A binding site that alternates acids and bases poses an awkward chemical problem: a charge that suits one residue may repel its neighbour. This one mixes both kinds with exposed backbone and a few greasy side chains, spread over loops and helices. It belongs to an XRE family transcriptional regulator from Bacillaceae.

Target: MLFTIGQSLRMLRFKKNLTQLEVARNIGISVNSLSRYENDERFPKKKVIEKLADFYGVEVNQILINAYTSEENGEGMN

The binder is an antibody Fv, numbered sequentially along each chain. Its residues are labelled heavy or light, and all others are the target's.

Starting design: VH: EVQLVESGGGLVQPGGSLRLSCAASGFTFSDYFMSWVRQAPGKGPEWVANIFQDGSNKHYVDSVKGRFTISRDNAKNSLYLQMNSLRAEDTAVYYCARLLNVFLPIRYWGQGTLVTVSS VL: DIQMTQSPSSLSASVGDRVTVTCRASEFDYNFLNWYQQKPGKAPKVLIYAADKLQSGVPSRFSGSGSGTDFTLTISSLQPEDFATYYCQQVESIPTTFGQGTKLEIK

Predicted complex (target, then binder):
Amino acid sequence: MLFTIGQSLRMLRFKKNLTQLEVARNIGISVNSLSRYENDERFPKKKVIEKLADFYGVEVNQILINAYTSEENGEGMN
Amino acid sequence: EVQLVESGGGLVQPGGSLRLSCAASGFTFSDYFMSWVRQAPGKGPEWVANIFQDGSNKHYVDSVKGRFTISRDNAKNSLYLQMNSLRAEDTAVYYCARLLNVFLPIRYWGQGTLVTVSS
Amino acid sequence: DIQMTQSPSSLSASVGDRVTVTCRASEFDYNFLNWYQQKPGKAPKVLIYAADKLQSGVPSRFSGSGSGTDFTLTISSLQPEDFATYYCQQVESIPTTFGQGTKLEIK
């Protein structure tokens, strides 16, 4: 199964056993913004992706690669 | 080959209800987001709703919230749109669409089914 | 919500012409912008994604460009089969939104 950026972010938060409020407060964004990112309602700004990667202790490319492994090929499937 | 076939369109009075279906084949249905996109006569397309692979999350355009419900049955390879409290502005061709990701283009569309809401 | 404004709303051109269509977003952080071609009675067909990437199977006479909020679809040498309506679409934010369309007609 291919993961979206929202699904990847939700998995990272779950691994840390944190609420959306706790994460949002830590990186300086609203809970509503984080909720929209995790639900694939809005693609996060680059700076927000960087803050999330730093907070979760992962590389930015790990978030983007996991979320978009087939994206570079368009709908590059079947 | 990927196929999406919509059905259930027709003429309905304002305030009425209609249920659209989309039969999918040629791919593993449960691996994909599905979407409804509509196009009013002479107008551009308008995204209506998304549903995630397992039905766990859904998105709607504001104009249909509370009136339309997107659902899927992965055992039947089918996507549905329940439309209640229909209005004249809901008149459009409704397309079933397959999405790998909500941030990517729609490559696969059905042929559409016409919904006309008129007295 | 991100609004997409296309121009022109229609244009006439001859086979062999170079044609450009523009699309402007009310706000935009990325290049998640698609271009579609639609012929009467048919569903739209994607031509360009991510502003400038050509979809597999689409002729190389189609190209996309742009950044920020302003984007352009170019047809370098118009063919008879290119007479259609063209739409841009942003997919950066829900609701994803399409432009109102540009109808390309034979002169």
């Amino acid at each position: 199964m291919l993961f979206t950026i929202g699904q990847s972010l939700r998995m990272l938060r779950f691994k840390k056993n944190l609420t959306q409020l706790e994460v949002a407060r830590n990186i300086g964004i609203s809970v509503n913004s984080l909720s929209r990112y995790e639900n694939d309602e809005r693609f996060p700004k680059k700076k927000v992706i960087e803050k999330l990667a730093d907070f979760y202790g992962v590389e930015v490319n790990q978030i983007l690669i996991n979320a978009y492994t087939s994206e570079e090929n368009g709908e590059g499937m079947n | 080959e990927v196929q999406l076939v919509e059905s259930g369109g027709g003429l309905v009075q304002p305030g009425g209800s209609l249920r659209l279906s989309c039969a999918a084949s040629g791919f593993t249905f449960s691996d994909y987001f599905m979407s409804w996109v509509r196009q009013a006569p002479g107008k551009g397309p308008e995204w209506v709703a998304n549903i995630f692979q397992d039905g766990s999350n859904k998105h709607y355009v504001d104009s249909v919230k509370g009136r339309f419900t997107i659902s899927r049955d992965n055992a039947k390879n089918s996507l549905y749109l329940q439309m209640n409290s229909l209005r004249a502005e809901d008149t459009a061709v409704y397309y079933c669409a397959r999405l790998l990701n909500v941030f990517l283009p729609i490559r696969y569309w059905g042929q559409g089914t016409l919904v006309t809401v008129s007295s | 919500d991100i609004q997409m404004t296309q121009s022109p709303s229609s244009l006439s051109a001859s086979v062999g012409d170079r044609v450009t269509v523009t699309c402007r977003a009310s706000e935009f952080d990325y290049n998640f912008l698609n271009w579609y071609q639609q012929k009467p009675g048919k569903a739209p067909k994607v031509l360009i994604y991510a502003a400038d990437k050509l979809q597999s199977g689409v002729p190389s006479r189609f190209s996309g460009s742009g950044s920020g909020t302003d984007f352009t679809l170019t047809i370098s040498s118009l063919q008879p089969e290119d007479f259609a309506t063209y739409y841009c679409q942003q997919v950066e934010s829900i609701p994803t939104t399409f432009g109102q369309g540009t109808k390309l007609e034979i002169k």

Every structure and outcome here is computed, and none has been checked by experiment. Each candidate is compared with its parent, the best design up to that point.

## Heavy 101 and 106

Q: What happens to affinity with heavy N to S at position 101 and I to F at 106?

A: Predicted affinity falls, so the parent stays. In CDR-H3, heavy N101 only brushes T4, A67 and Y68, and heavy I106 has no consistent partner. The candidate cannot be placed reliably, leaving the cause unclear.

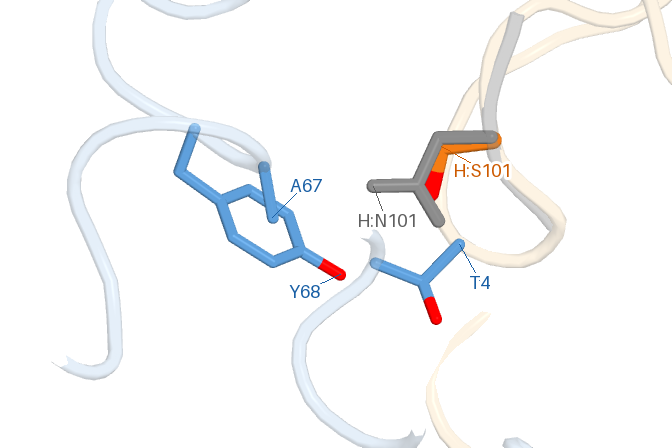
Heavy N to S at position 101 near T4, A67 and Y68, with the old side chain gray, the new orange and the target blue. Dashes in these pictures mark polar contacts in a single prediction; the description keeps to bonds found in a majority of the models.

## Heavy 107 and light 29

Q: Should I worry about heavy R to Y at position 107 with light D to S at 29?

A: No, predicted binding is about level, and the parent stays. Heavy 107 moves from E75 to M77, and heavy L104 leaves E71. In CDR-L1, light 29 trades its R42 salt bridge for contact with K45. Gains and losses may cancel.

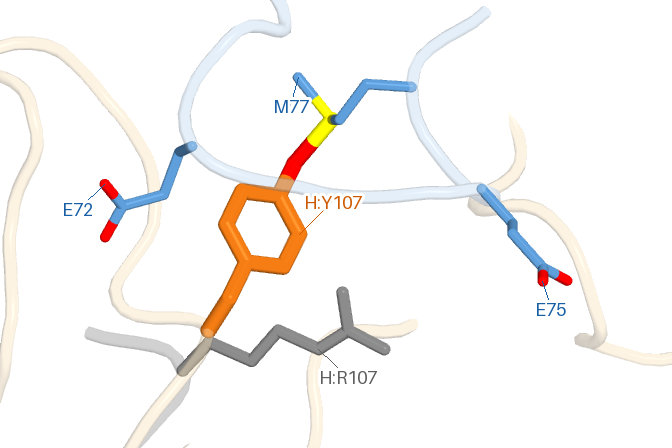
Heavy R to Y at position 107, with E72, E75 and M77.

## Heavy 52 and light 94

Q: Do heavy F to Y at position 52 and light I to L at 94 improve recognition?

A: Yes, predicted recognition improves, and both changes carry forward. In CDR-H2, heavy F52 rests against D40; tyrosine adds a hydrogen bond to it and reaches T4 and Q7. Its hydroxyl plausibly suits this polar patch. Heavy N101 now bonds to the F3 backbone and joins heavy V102 against T4. In CDR-L3, light 94 keeps its E41 backbone bond but loses one to R36. Neither change is tested alone.

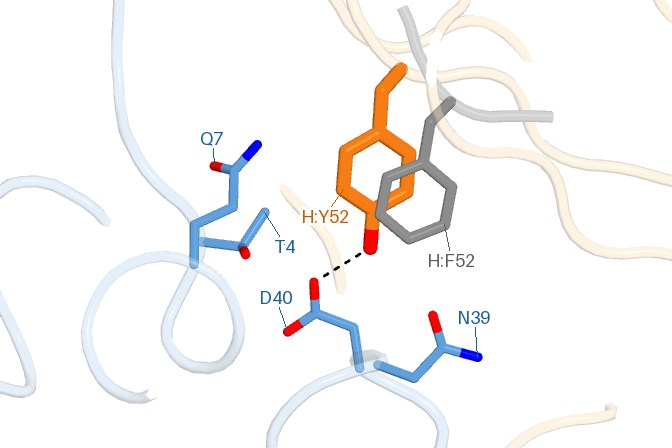
Heavy F to Y at position 52, with T4, Q7, N39 and D40.

## Heavy 52, 100 and 103, light 93

Q: How does the bound state respond to heavy Y to L at position 52, L to Q at 100 and F to A at 103, plus light S to H at 93?

A: It is predicted to be greatly destabilised, and the parent stays. No dependable pose emerges. Leucine cannot make heavy Y52's bond to D40, and alanine removes heavy F103's ring from I5, D40, R42, F43 and Y68. Either could matter, as could putting a polar group beside L2 at heavy 100. Light S93 had only faint contacts.

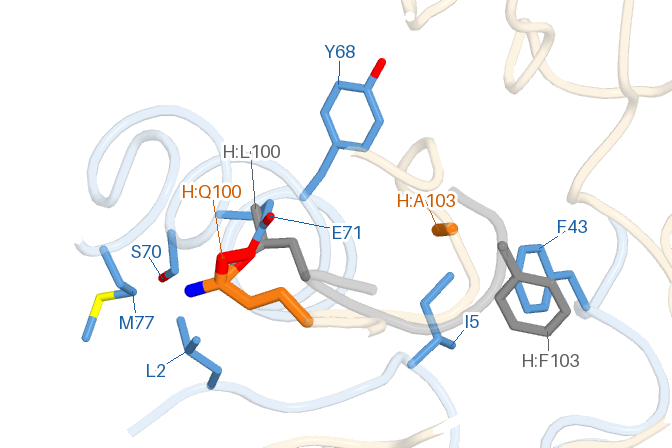
Heavy L to Q at position 100 and F to A at 103, with L2, I5, F43 and Y68.

## Light 32 and 94

Q: Say we make light F to L at position 32 and L to D at 94. Gain, loss or neither?

A: A large predicted loss, so the parent stays. Light F32 lay against F43 and light L94 against E41. The new arrangement is uncertain, but an aspartate beside E41 could well be repelled.

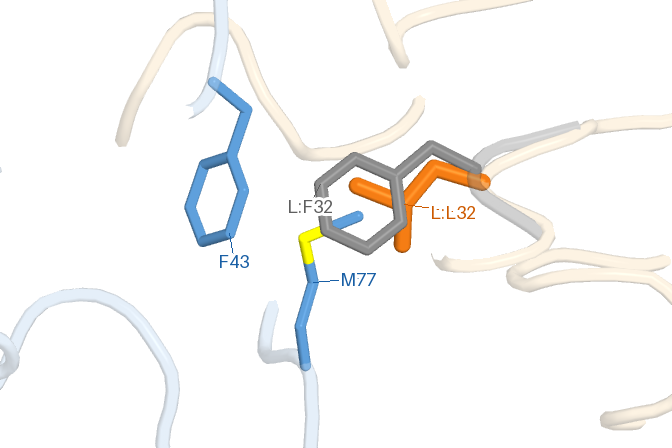
Light F to L at position 32, overlaid on the parent's pose, with F43 and M77.

## Heavy 100 and light 29

Q: Where does affinity go with heavy L to M at position 100 and light D to S at 29?

A: Down, in the prediction, and the parent stays. Heavy 100 keeps L2 but exchanges E72 for T69 as the binder shifts. Light S29 gives up the R42 salt bridge and merely grazes K45, a likely cost.

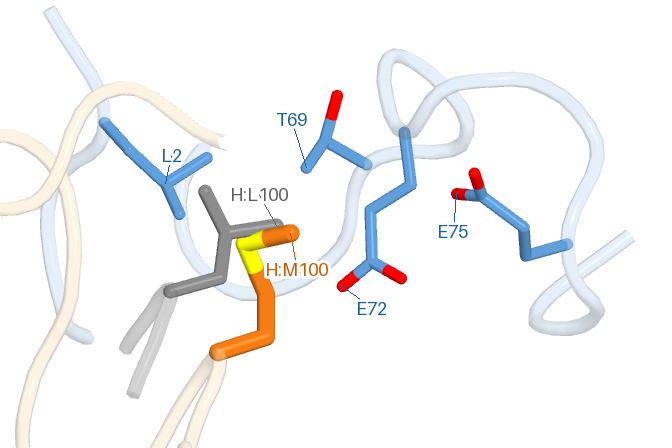
Heavy L to M at position 100, with L2, T69, E72 and E75.

## Heavy 53 and light 92

Q: Are heavy Q to L at position 53 and light E to D at 92 cause for concern?

A: Yes, binding is predicted to worsen sharply, and the parent stays. Heavy Q53 hydrogen-bonds to the L2 backbone, and light E92 pairs backbone to backbone with F43. Aspartate could in principle keep that pairing, but without a trustworthy pose the drop goes unexplained.

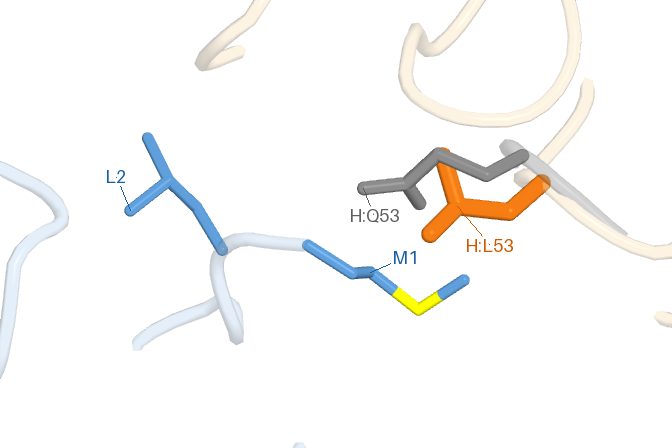
Heavy Q to L at position 53, overlaid on the parent's pose, with M1 and L2.

## Heavy 33 and 107

Q: Is recognition better with heavy F to L at position 33 and R to G at 107?

A: No, it is predicted to worsen, so the parent stays. In CDR-H1, heavy 33 loses T4, while heavy 107 leaves E75 and just skims N78. The heavy N101 bond to F3 and heavy V102 contact with T4 also vanish, suggesting the ring helps support this cluster.

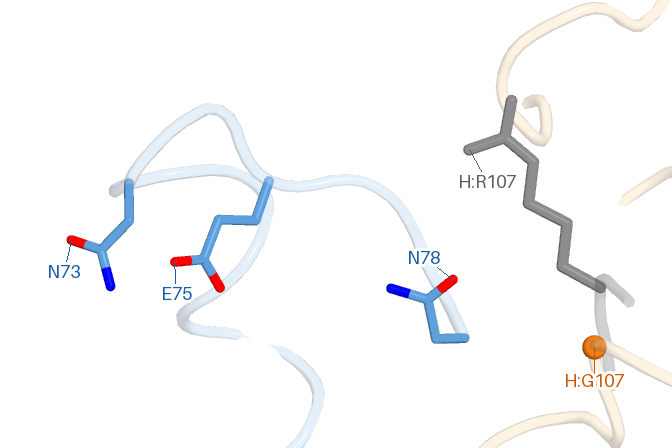
Heavy R to G at position 107, with N73, E75 and N78.

## Heavy 104 and 107

Q: What do heavy L to S at position 104 and R to D at 107 do to the bound state?

A: Its predicted stability hardly moves, and the parent stays. Heavy 104 makes only glancing contact before and after, and heavy 107 lets go of E75. Both appear peripheral.

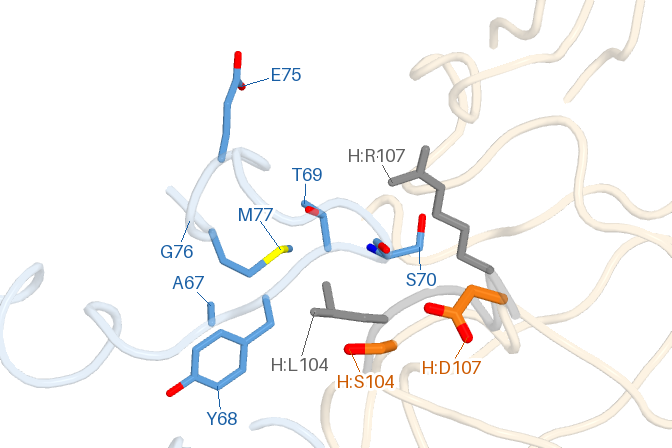
Heavy L to S at position 104 and R to D at 107, with A67, Y68, T69 and E75.

## Light 29 and 94

Q: Suppose we make light D to S at position 29 and L to I at 94. Gain, loss or neither?

A: A predicted loss, so the parent stays. Light I94 holds E41 much as leucine does. Light S29 replaces the R42 salt bridge with a hydrogen bond to K45, perhaps a poorer bargain. Heavy H59 gains D40, but heavy V102 loses T4.

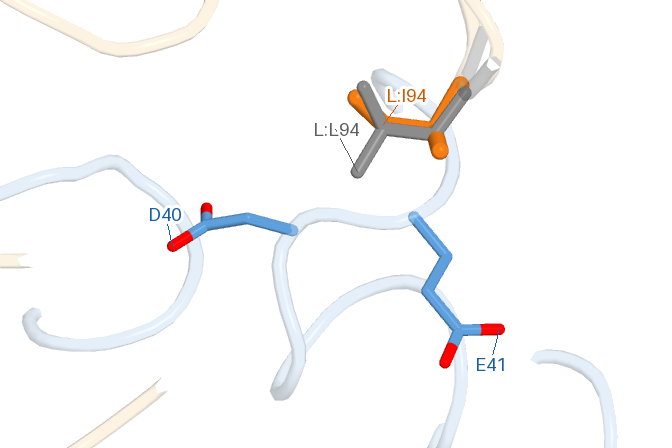
Light L to I at position 94, with D40 and E41.

## Heavy 33, 59, 101 and 105

Q: How does affinity respond to heavy F to Y at position 33, H to S at 59, N to W at 101 and P to R at 105?

A: Predicted affinity falls steeply, and the parent stays. No convincing pose results. Heavy H59 and N101 had bonded to the backbones of N39 and F3, and tryptophan may crowd T4, where heavy F33 also sits. Heavy P105 had no partner but may shape the loop.

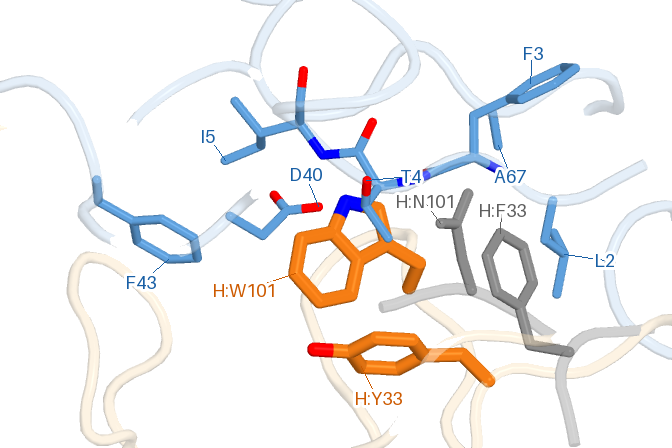
Heavy F to Y at position 33 and N to W at 101, with L2, F3, T4 and D40.

## Heavy 57 and light 30

Q: Should I worry about heavy N to K at position 57 with light Y to S at 30?

A: No, they are predicted to enhance binding, and both carry forward. Heavy 57 keeps a hydrogen bond to N39 and now also leans on it. Light 30 surrenders its packing with F43, P44 and K45 and its bonds to the P44 and K46 backbones. Yet light D29 gains a salt bridge with K45, and light E92 settles against R42. Removing the ring may make room for these.

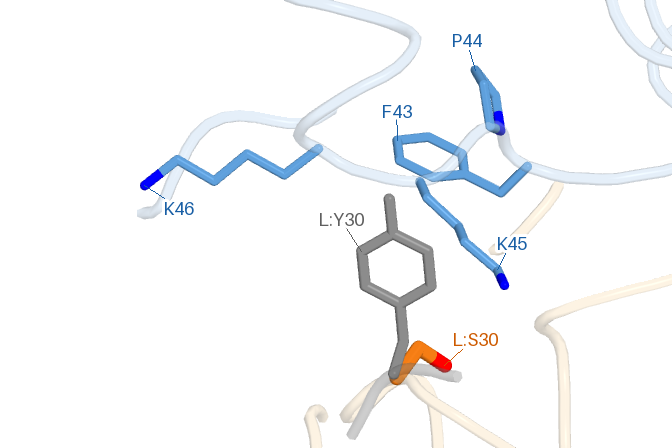
Light Y to S at position 30, with F43, P44, K45 and K46.

## Heavy 52 and light 55

Q: Do heavy Y to F at position 52 and light Q to F at 55 sharpen recognition?

A: No, predicted recognition is far worse, and the parent stays. Heavy 52 loses T4 and its D40 hydrogen bond. Heavy N101 lets go of F3, heavy V102 of T4, and light E92 stops packing against R42. This points to the hydroxyl, although light 55, in CDR-L2, also changes and now touches N73.

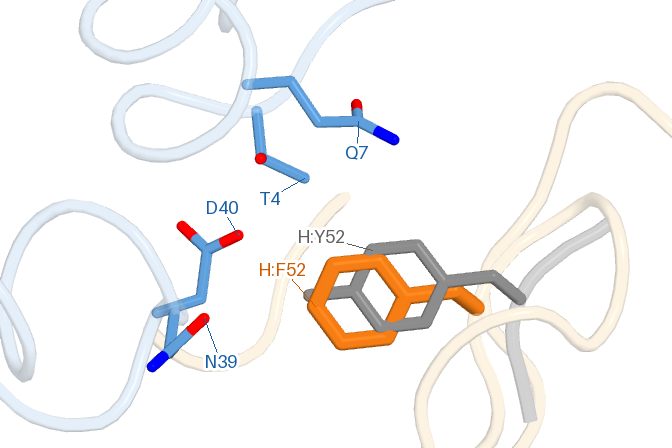
Heavy Y to F at position 52, with T4, Q7, N39 and D40.

## Heavy 53 and 107, light 32 and 92

Q: How does the bound state fare with heavy Q to Y at position 53 and R to D at 107, plus light F to R at 32 and E to M at 92?

A: It is predicted to be stabilised, and all four carry forward. Light R32 still lies against F43 and adds salt bridges with E71 and E72, so arginine's long stem and charged tip plausibly both help. Light M92 forfeits a salt bridge with R42 but keeps the packing and the F43 backbone bond. Heavy Y53 retains M1 without the L2 bond, heavy 107 leaves G76, and heavy F103 leaves I5. Credit cannot be divided.

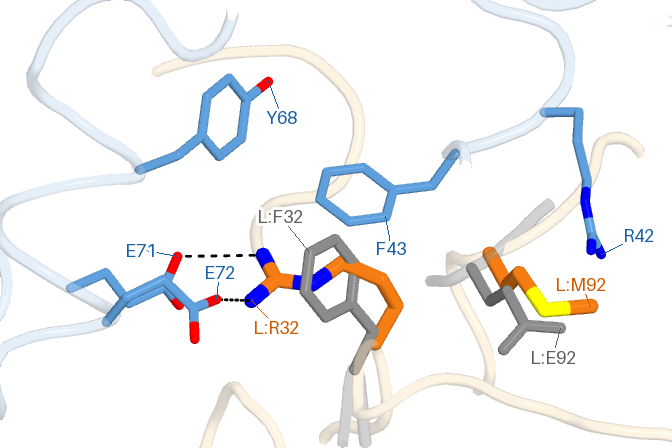
Light F to R at position 32 and E to M at 92, with R42, F43, E71 and E72.

## Heavy 53, 101, 102 and 105

Q: Say we make heavy Y to H at position 53, N to I at 101, V to S at 102 and P to R at 105. Gain, loss or neither?

A: A large predicted loss, so the parent stays. Heavy 53 leaves M1, heavy I101 touches T4 but lacks the F3 bond, and heavy 102 loses T4, D40 and Y68. Heavy R105 finds no partner. The binder shifts and heavy F103 leaves D40, E41 and R42, suggesting CDR-H3 works as a unit.

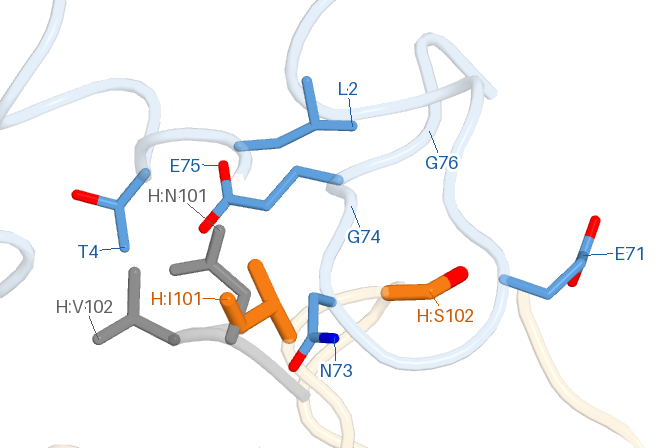
Heavy N to I at position 101 and V to S at 102, with T4, E71, G74 and E75.

## Heavy 103 and 104, light 31 and 49

Q: What happens to affinity with heavy F to I at position 103 and L to F at 104, plus light N to W at 31 and Y to A at 49?

A: Predicted affinity drops sharply, and the parent stays. Heavy I103 touches F43 and Y68 but misses D40, E41 and R42. Light 49, in the framework, loses E71, and light D29 and M92 lose R42. Heavy F104 and light W31 both sit against Y68, but their bulk apparently cannot compensate.

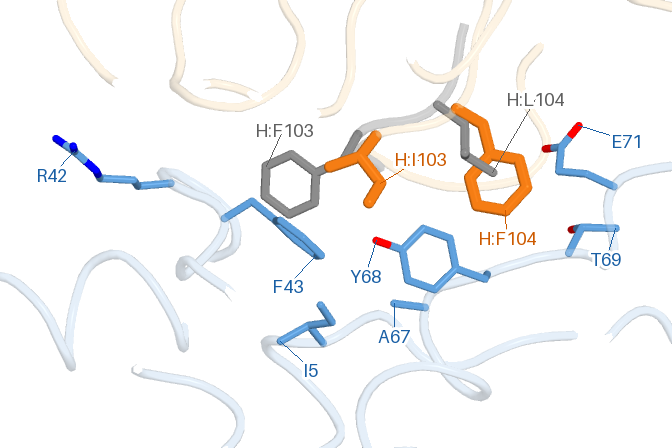
Heavy F to I at position 103 and L to F at 104, with R42, F43, A67 and Y68.

## Heavy 102 and 105

Q: Are heavy V to P at position 102 and P to R at 105 cause for concern?

A: Yes, predicted binding is far weaker, and the parent stays. Heavy R105 forms a salt bridge with E71, but heavy 102 loses T4, D40 and its backbone bond to Y68. The binder shifts, taking heavy N101 off F3 and heavy F103 off D40 and E41. Relocating a proline probably reshapes the loop.

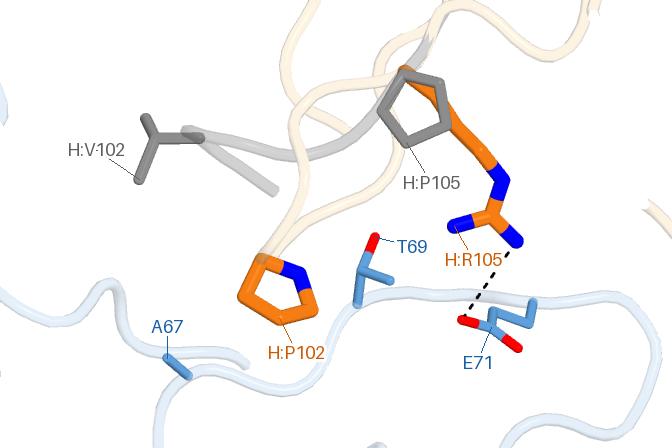
Heavy V to P at position 102 and P to R at 105, with the parent overlaid on the new pose, beside A67, T69 and E71.

## What this target wants

The best design carries heavy Y52, Y53, K57 and D107 with light S30, R32, M92 and L94. It is predicted to bind far better than the start, with a confidently modelled interface.

Final design: VH: EVQLVESGGGLVQPGGSLRLSCAASGFTFSDYFMSWVRQAPGKGPEWVANIYYDGSKKHYVDSVKGRFTISRDNAKNSLYLQMNSLRAEDTAVYYCARLLNVFLPIDYWGQGTLVTVSS VL: DIQMTQSPSSLSASVGDRVTVTCRASEFDSNRLNWYQQKPGKAPKVLIYAADKLQSGVPSRFSGSGSGTDFTLTISSLQPEDFATYYCQQVMSLPTTFGQGTKLEIK

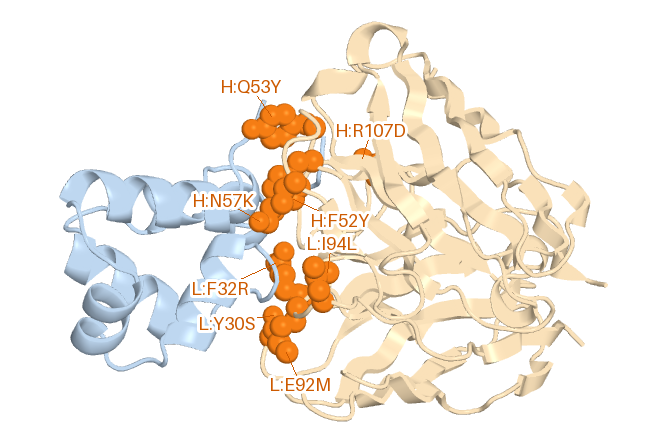
The final complex, target pale blue and binder pale orange, with side chains that differ from the start as orange spheres.

Since changes always come in groups, the lessons are inferences. Around T4 and D40, the predictions favor a hydrogen-bonding ring at heavy Y52, an aromatic at heavy 33, and an intact heavy N101, V102 and F103, with the ring spanning D40 to F43. Heavy L100 covers L2, while heavy K57 and H59 bond to N39.

On the light chain, they favor an acid at 29 for R42 and K45, a small residue at 30, and arginine at 32 for F43, E71 and E72. Light 92 and 94 pair with the backbones of F43 and E41, and uncharged side chains suit both. Heavy 107 appears tolerant.

The predictions discourage shrinking heavy F103, removing the heavy Y52 hydroxyl, placing an acid beside E41, or disturbing CDR-H3 at heavy 101, 102 and 105.